The target was the UPF0342 protein TherJR_2591 from Thermincola.

Target sequence: MNVYDLAHNLARAIRENEYYKEFARAKKLIDGDAEAKKILTDFRNRQMEVEKARLLGQKPPADKMEALHKMQEIITANQKIKSYLEAEFKFGRLMADIQKIIGEGLDLFEKNA

Starting antibody Fv, with the heavy chain (HC) and light chain (LC) each numbered sequentially: VH: EVKLHQSGAELVNPGASVKISCKAPGYISYKDYIEWVKQRPGHGLEWIGEINAFLRKKNYNEKFKDKATFTADTSSNTAYMQLSSLTSDDSAVYYCAKNEWLYWGQGTTVTVSS VL: DIELTQSPSSMYASLGERVTITCKASQDIGHFLNWFQQKPGKSPKTLIYHAFRLKDGVPSRFSGSGSGQDYSLIISSLEFEDMGIYYCLQDFSKEKTFGGGTKLELK

In silico complex, binder last:
Amino acid sequence: MNVYDLAHNLARAIRENEYYKEFARAKKLIDGDAEAKKILTDFRNRQMEVEKARLLGQKPPADKMEALHKMQEIITANQKIKSYLEAEFKFGRLMADIQKIIGEGLDLFEKNA
Amino acid sequence: EVKLHQSGAELVNPGASVKISCKAPGYISYKDYIEWVKQRPGHGLEWIGEINAFLRKKNYNEKFKDKATFTADTSSNTAYMQLSSLTSDDSAVYYCAKNEWLYWGQGTTVTVSS
Amino acid sequence: DIELTQSPSSMYASLGERVTITCKASQDIGHFLNWFQQKPGKSPKTLIYHAFRLKDGVPSRFSGSGSGQDYSLIISSLEFEDMGIYYCLQDFSKEKTFGGGTKLELK
């Protein structure tokens, strides 16, 4: 058994997956649209501000929450960004599952028995 | 444990409408889908549909697309399901769920009087 | 729609017994299968998500396995509190579907 051939096969299977294809397509449309890119970057920064407060055990500041909420209108009015966010989440879920399968399938960690 | 809070039981007349609420204790992000589920007495679970409140994206089970209408308010972290043209077949417990089915509401019993 | 067939529809088991409940999908669902437990008058409770991931707080005697079309929920040593109805759900397709349920009763 050649582990490198199997790794290449996995990479090929990921590239053929519909979640990857949707994410790649959505990313290409964002990359070609400077205004959409700026909006997405701003959204990411505002999300990070809220998540930082939560990770520190703090209630997110009301002004940061309001700023994030105001971006809802901008995001939902822009189909490229809306599609990108959905595709990113779905693809991220797939990749997290693949990483988990690899780790558990190797029997290198605590197991149920 | 974080739990979803649903509105109280409803007793309604045939042909009426009812609106069920499902409130999340935290904020609703663009990653959150709220799932809606029906369970008639003595029956299994039936998926009605889902809403992503932030993205305003809705997916309905074809069976329920003329029965159920989803709305949401991200500022109050609440999702809603309206059931229209109620019949006795709509008498059931209705659940909401969030975070890839990891969190469930307590259920809302709807009884359509005969 | 992707059909899920649970087996058995009901069963009896003794305390300490290993219990296996199966869920067969009509097509490959890519391990996007969840397992729930429901007790009378209560909301469903999530046990396993994404075929094999144990939800935090669920006892380690529960486990999930399978891939493609064939999935199993395993209780390694049945306890009295494990009685109830178990459901599978596929979250692979746009339209989600539940299995018909498996009623687990103490022998």

All structures and binding outcomes here came from computation, not measurement.

## Step 1: HC Glu100Ile

The takeaway for HC Glu100Ile was that predicted binding deteriorated. This CDR-H3 glutamate had packed against target Arg93 and formed a salt bridge with it. The variant could not be placed reliably on the target, but isoleucine has no way to pair with a charge, which probably mattered.

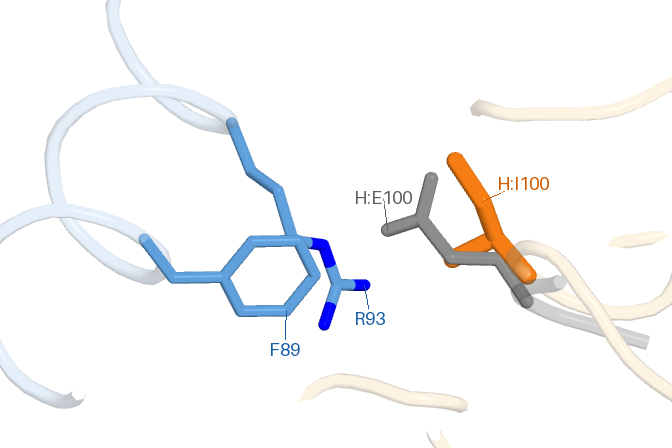
HC Glu100Ile near target Phe89 and Arg93, with the old side chain gray, the new one orange and target residues blue. These views use one predicted model apiece and draw its polar contacts as dashes; some don't hold up in repeat predictions, and the text doesn't count them.

## Step 2: LC His31Lys

For LC His31Lys, the computed verdict was unfavorable. The CDR-L1 histidine had only grazed target Ile101, and the lysine variant gave no dependable pose. So faint a contact did not explain the drop.

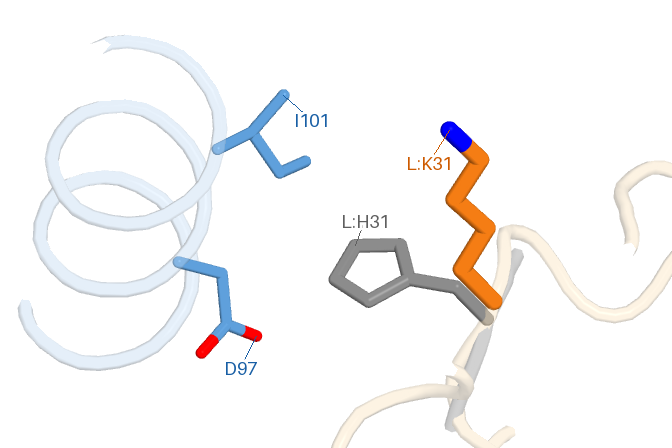
LC His31Lys near target Asp97 and Ile101.

## Step 3: HC Lys31Ile

With HC Lys31Ile in place, the antibody was expected to bind worse. The CDR-H1 lysine had rested against target Phe89, while the variant's placement was uncertain. A short, branched side chain may have been a poor substitute for lysine's flexible reach.

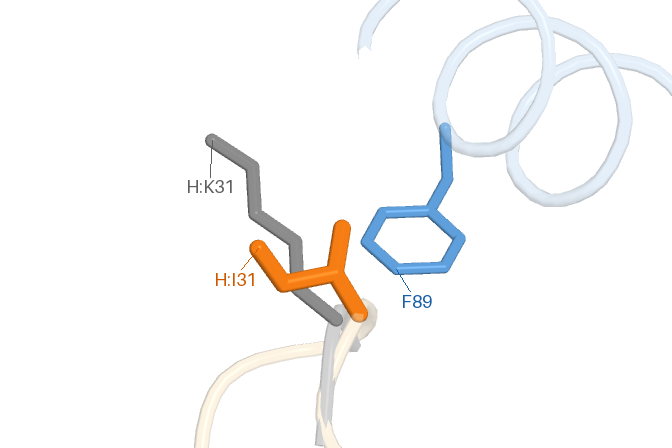
HC Lys31Ile beside target Phe89.

## Step 4: HC Leu55Val/LC His31Tyr

By the model's reckoning, HC Leu55Val/LC His31Tyr was a weaker binder than the current lead, still the starting design. HC Leu55, in CDR-H2, had packed on target Lys82 and hydrogen-bonded to it through its backbone, while LC His31 had brushed target Ile101. No trustworthy pose emerged, and neither change could be blamed separately.

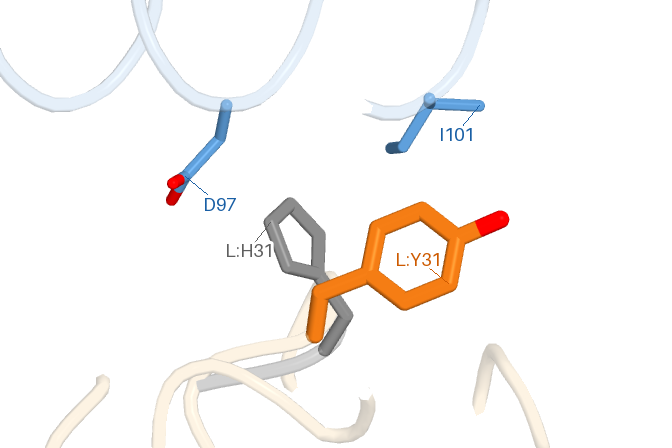
LC His31Tyr near target Asp97 and Ile101, with the variant laid onto the earlier design's pose.

## Step 5: HC Arg56Tyr

HC Arg56Tyr behaved as a compromised binder in the prediction. The CDR-H2 arginine had lain against target Gln72 and Thr76 and formed a salt bridge with Glu73. The variant did not dock convincingly, perhaps because tyrosine offered bulk without the positive charge.

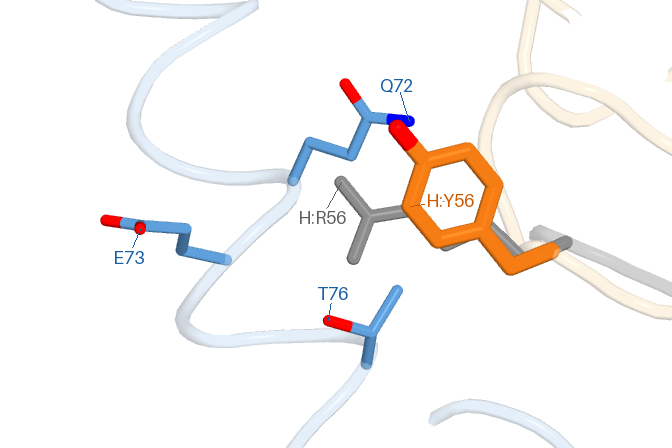
HC Arg56Tyr near target Gln72, Glu73 and Thr76.

## Step 6: HC Tyr27Val/LC His31Lys

The takeaway for HC Tyr27Val/LC His31Lys was a fall in modelled binding. HC Tyr27, in CDR-H1, had covered target Val50, Arg54 and Met65, a span valine would struggle to match. However, the pose was unreliable and the LC change had already hurt alone, so the valine's own cost stayed unknown.

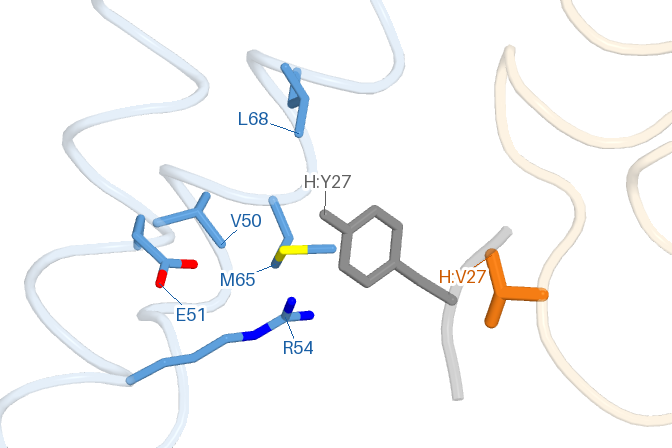
HC Tyr27Val near target Val50, Arg54 and Met65.

## Step 7: HC Phe54Tyr

Looking at HC Phe54Tyr, the predicted verdict was neutral. Both rings at this CDR-H2 position packed against target Phe43, Gln72 and Ile75, with the backbone bond to Gln72 intact. Tyrosine added hydrogen bonds to the target backbone at Leu68 and Gln72, but these may only have repaid the cost of taking its hydroxyl out of water. Phenylalanine stayed.

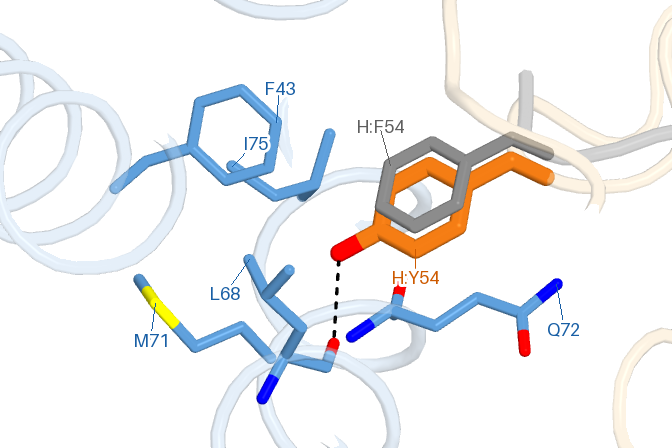
HC Phe54Tyr among target Phe43, Leu68, Gln72 and Ile75.

## Step 8: HC Arg56Thr

Carrying HC Arg56Thr, the antibody plausibly bound worse, according to the model. Again there was no firm pose to compare with arginine's contacts at target Gln72, Glu73 and Thr76. A large and a small neutral replacement had now both lost ground, suggesting that arginine's charge or flexible reach was useful.

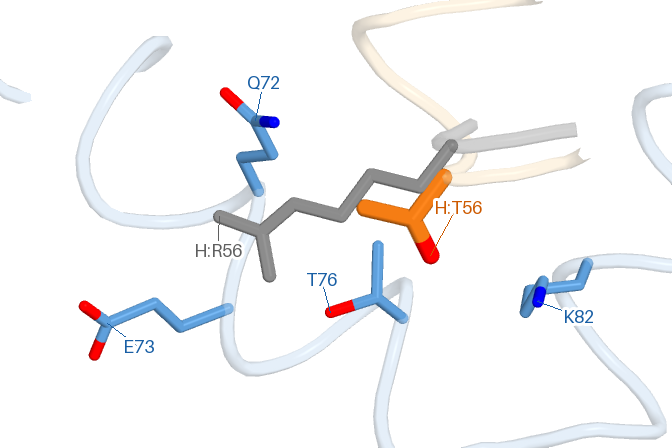
HC Arg56Thr near target Gln72, Glu73 and Thr76.

## Step 9: LC Phe52Tyr

The model rated LC Phe52Tyr about as good a binder as the current lead. The CDR-L2 phenylalanine had packed on target Ile101 and Glu104, whereas tyrosine made no lasting contact. That packing apparently contributed little, and the change was not kept.

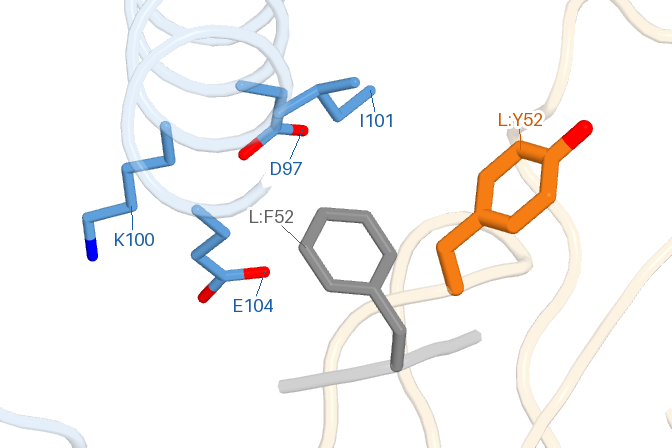
LC Phe52Tyr near target Ile101 and Glu104.

## Step 10: LC Phe32Lys

LC Phe32Lys came out as an improved binder in the prediction. This CDR-L1 position traded packing on target Tyr19 for a salt bridge with Asp97. Nearby, LC Arg53 gained packing and a salt bridge with target Glu104, and HC Tyr27 picked up target Leu68. A positive side chain seemed to suit this acidic stretch of helix better than a ring. The variant became the current lead.

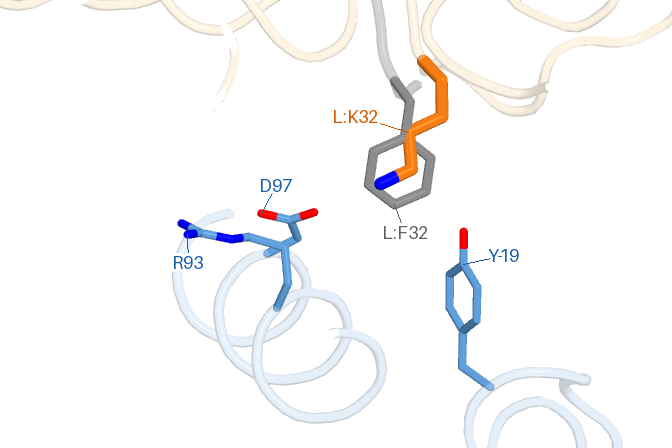
LC Phe32Lys near target Tyr19, Arg93 and Asp97.

## Step 11: LC Arg53Leu

The takeaway for LC Arg53Leu was that computed binding held steady. The CDR-L2 arginine had packed on target Lys100 and Glu104 and paired with the latter's charge. Leucine packed on Lys100 and Ile101 instead, so nonpolar contact apparently could stand in for the salt bridge. Arginine was retained.

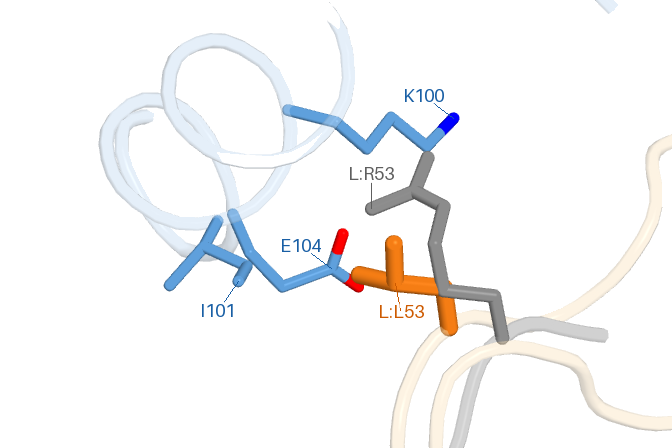
LC Arg53Leu near target Lys100, Ile101 and Glu104.

## Step 12: HC Lys57Tyr

For HC Lys57Tyr, the modelled verdict was neutral. The CDR-H2 lysine had packed on target Glu86 and formed a salt bridge with it. Tyrosine packed on Lys82 and Glu86 and hydrogen-bonded to Gln79, while LC Arg53 lost its packing on target Glu104. Gains and losses seemed to cancel, and the current lead stood.

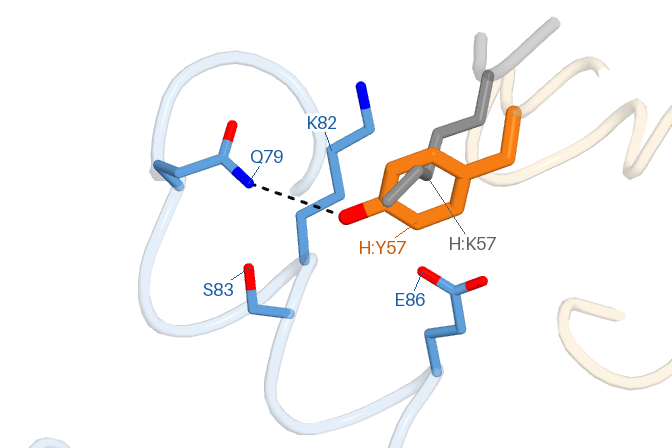
HC Lys57Tyr near target Gln79, Lys82 and Glu86.

## Step 13: HC Arg56Gly/LC Arg53Asn

With HC Arg56Gly/LC Arg53Asn, the antibody was expected to bind worse. Glycine gave up the salt bridge to target Glu73 and the packing on Thr76. Asparagine still touched target Lys100 but lost Glu104. Earlier steps made HC Arg56 the likelier source of the drop, although neither change was tested alone.

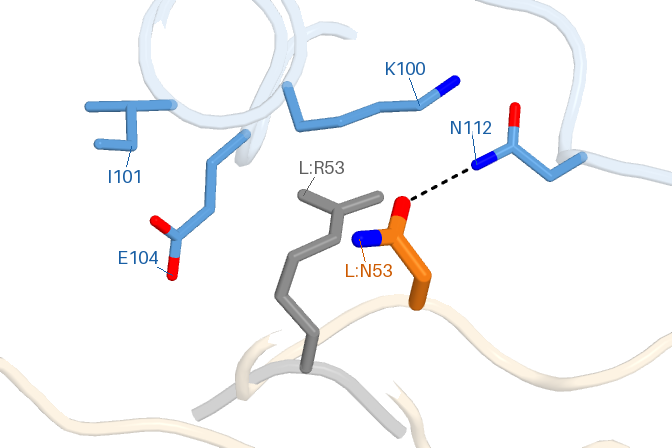
LC Arg53Asn near target Lys100, Ile101 and Glu104.

## Step 14: HC Leu102Glu

By the model's reckoning, HC Leu102Glu matched the current lead. Neither side chain at this CDR-H3 position stayed in contact with the target, which probably explained why the new charge made little difference. Leucine remained.

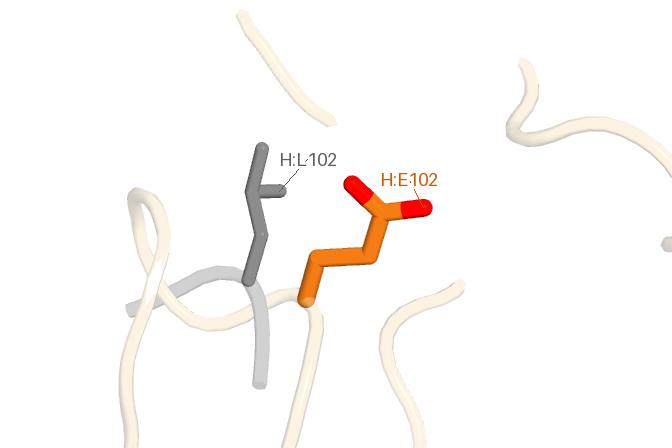
HC Leu102Glu, with no target residue close enough to be drawn.

## Step 15: HC Ala53Pro/HC Lys57Tyr

HC Ala53Pro/HC Lys57Tyr was predicted to be an improved binder. Proline kept alanine's backbone hydrogen bond to target Gln72. Tyrosine gave up the Glu86 salt bridge and now lay across target Glu86, Phe89 and Lys90.

The neighbors rearranged too. HC Asn52 packed on target Phe89, while HC Tyr33 packed on target Arg93 and HC Glu50 formed a salt bridge with it. In exchange, HC Tyr27, Lys31 and Tyr33 lost their contacts with target Leu68, Phe89 and Glu86, respectively.

Since tyrosine alone had been neutral, proline made the difference in this pairing, possibly by stiffening CDR-H2 and redirecting the ring. Whether it would help alone was untested. Both changes entered the current lead.

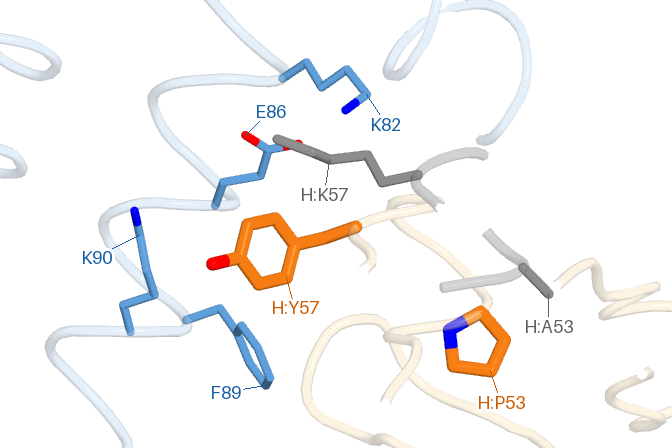
HC Lys57Tyr and HC Ala53Pro, with target Lys82, Glu86, Phe89 and Lys90.

## Step 16: HC Lys58Thr/LC Arg53Leu

The takeaway for HC Lys58Thr/LC Arg53Leu was essentially unchanged predicted binding. HC position 58, in CDR-H2, had no steady contact either way. Leucine replaced the salt bridge to target Glu104 with packing on Lys100 and Glu104. Elsewhere, HC Tyr27 regained target Leu68 and LC Tyr49 met target Lys100, but LC Lys32 and His50 lost packing on target Asp97 and Lys100, respectively. This looked like an even trade, and neither change was kept.

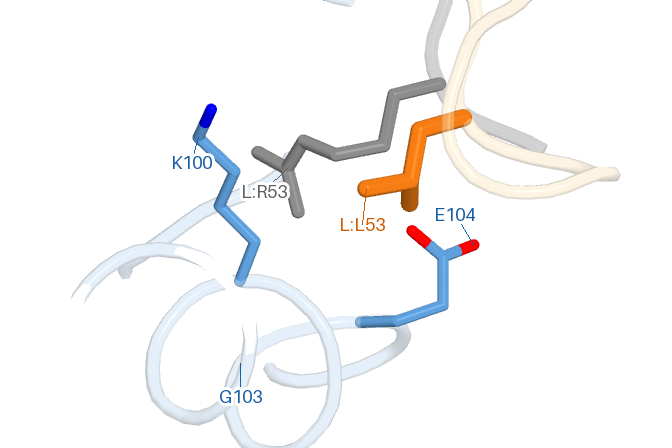
LC Arg53Leu near target Lys100 and Glu104.

## Step 17: HC Tyr57Trp/LC Lys32His

Looking at HC Tyr57Trp/LC Lys32His, the computed verdict was neutral. Tryptophan covered the same target residues as tyrosine: Glu86, Phe89 and Lys90. Histidine, shorter than lysine and mostly uncharged, lost the salt bridge and scarcely reached target Asp97. The current lead stayed.

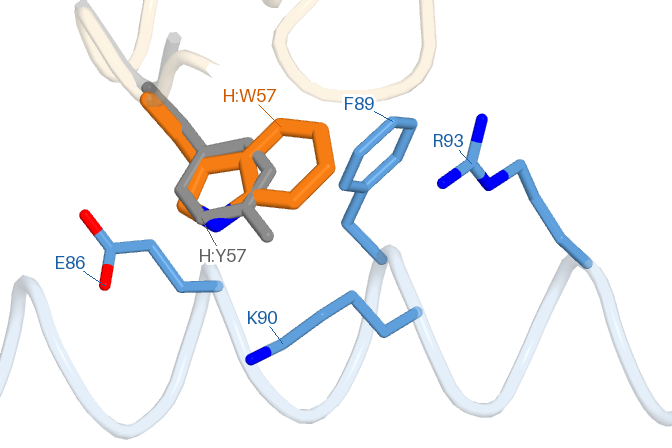
HC Tyr57Trp near target Glu86, Phe89 and Lys90.

## Step 18: HC Tyr57Trp

With HC Tyr57Trp alone, the antibody was expected to bind better. Its partners were still target Glu86, Phe89 and Lys90, so the gain probably came from the larger ring covering them more fully. The comparison also implied that LC Lys32His had cancelled this benefit in the previous step. Tryptophan was kept.

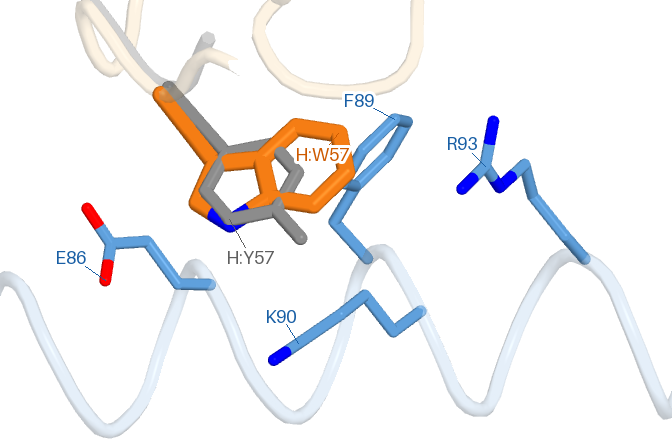
HC Tyr57Trp against target Glu86, Phe89 and Lys90, with Arg93 also drawn.

## What the predictions favored

The best design carried HC Ala53Pro/HC Lys57Trp/LC Phe32Lys. It was predicted to bind far better than the start, with a confidently modelled interface.

Final sequence: VH: EVKLHQSGAELVNPGASVKISCKAPGYISYKDYIEWVKQRPGHGLEWIGEINPFLRWKNYNEKFKDKATFTADTSSNTAYMQLSSLTSDDSAVYYCAKNEWLYWGQGTTVTVSS VL: DIELTQSPSSMYASLGERVTITCKASQDIGHKLNWFQQKPGKSPKTLIYHAFRLKDGVPSRFSGSGSGQDYSLIISSLEFEDMGIYYCLQDFSKEKTFGGGTKLELK

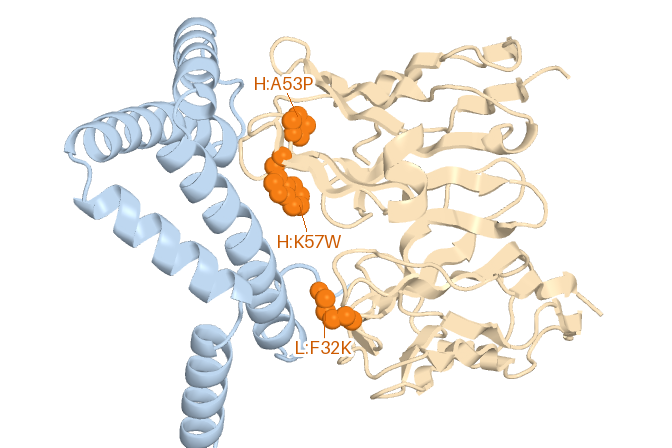
The whole final complex, with the target pale blue, the binder pale orange and side chains that differ from the start as orange spheres.

The predictions favored aromatic rings laid against the target's helices. HC Tyr27 covered target Val50, Arg54 and Met65. HC Tyr30 packed on target Phe43, Gln47 and Leu85 and hydrogen-bonded to Arg44 and Glu88. HC Phe54, or equally tyrosine, met target Phe43 and Gln72. Target Glu86, Phe89 and Lys90 were best served by tryptophan at HC 57, alongside proline at HC 53.

They also favored well-placed charges, notably lysine at LC 32 for target Asp97. Acidic HC Glu50 and Glu100 ended up paired with target Arg93 and Lys100, respectively, although HC Glu100 also sat near the like-charged Asp97. HC Arg56 was worth keeping, even though its final contact was a hydrogen bond to target Thr76.

The changes to avoid were neutral replacements for HC Arg56, isoleucine at HC 31 or 100, lysine at LC 31 and histidine at LC 32. Tyrosine at LC 52, leucine at LC 53 and glutamate at HC 102 were tolerated but brought no predicted gain.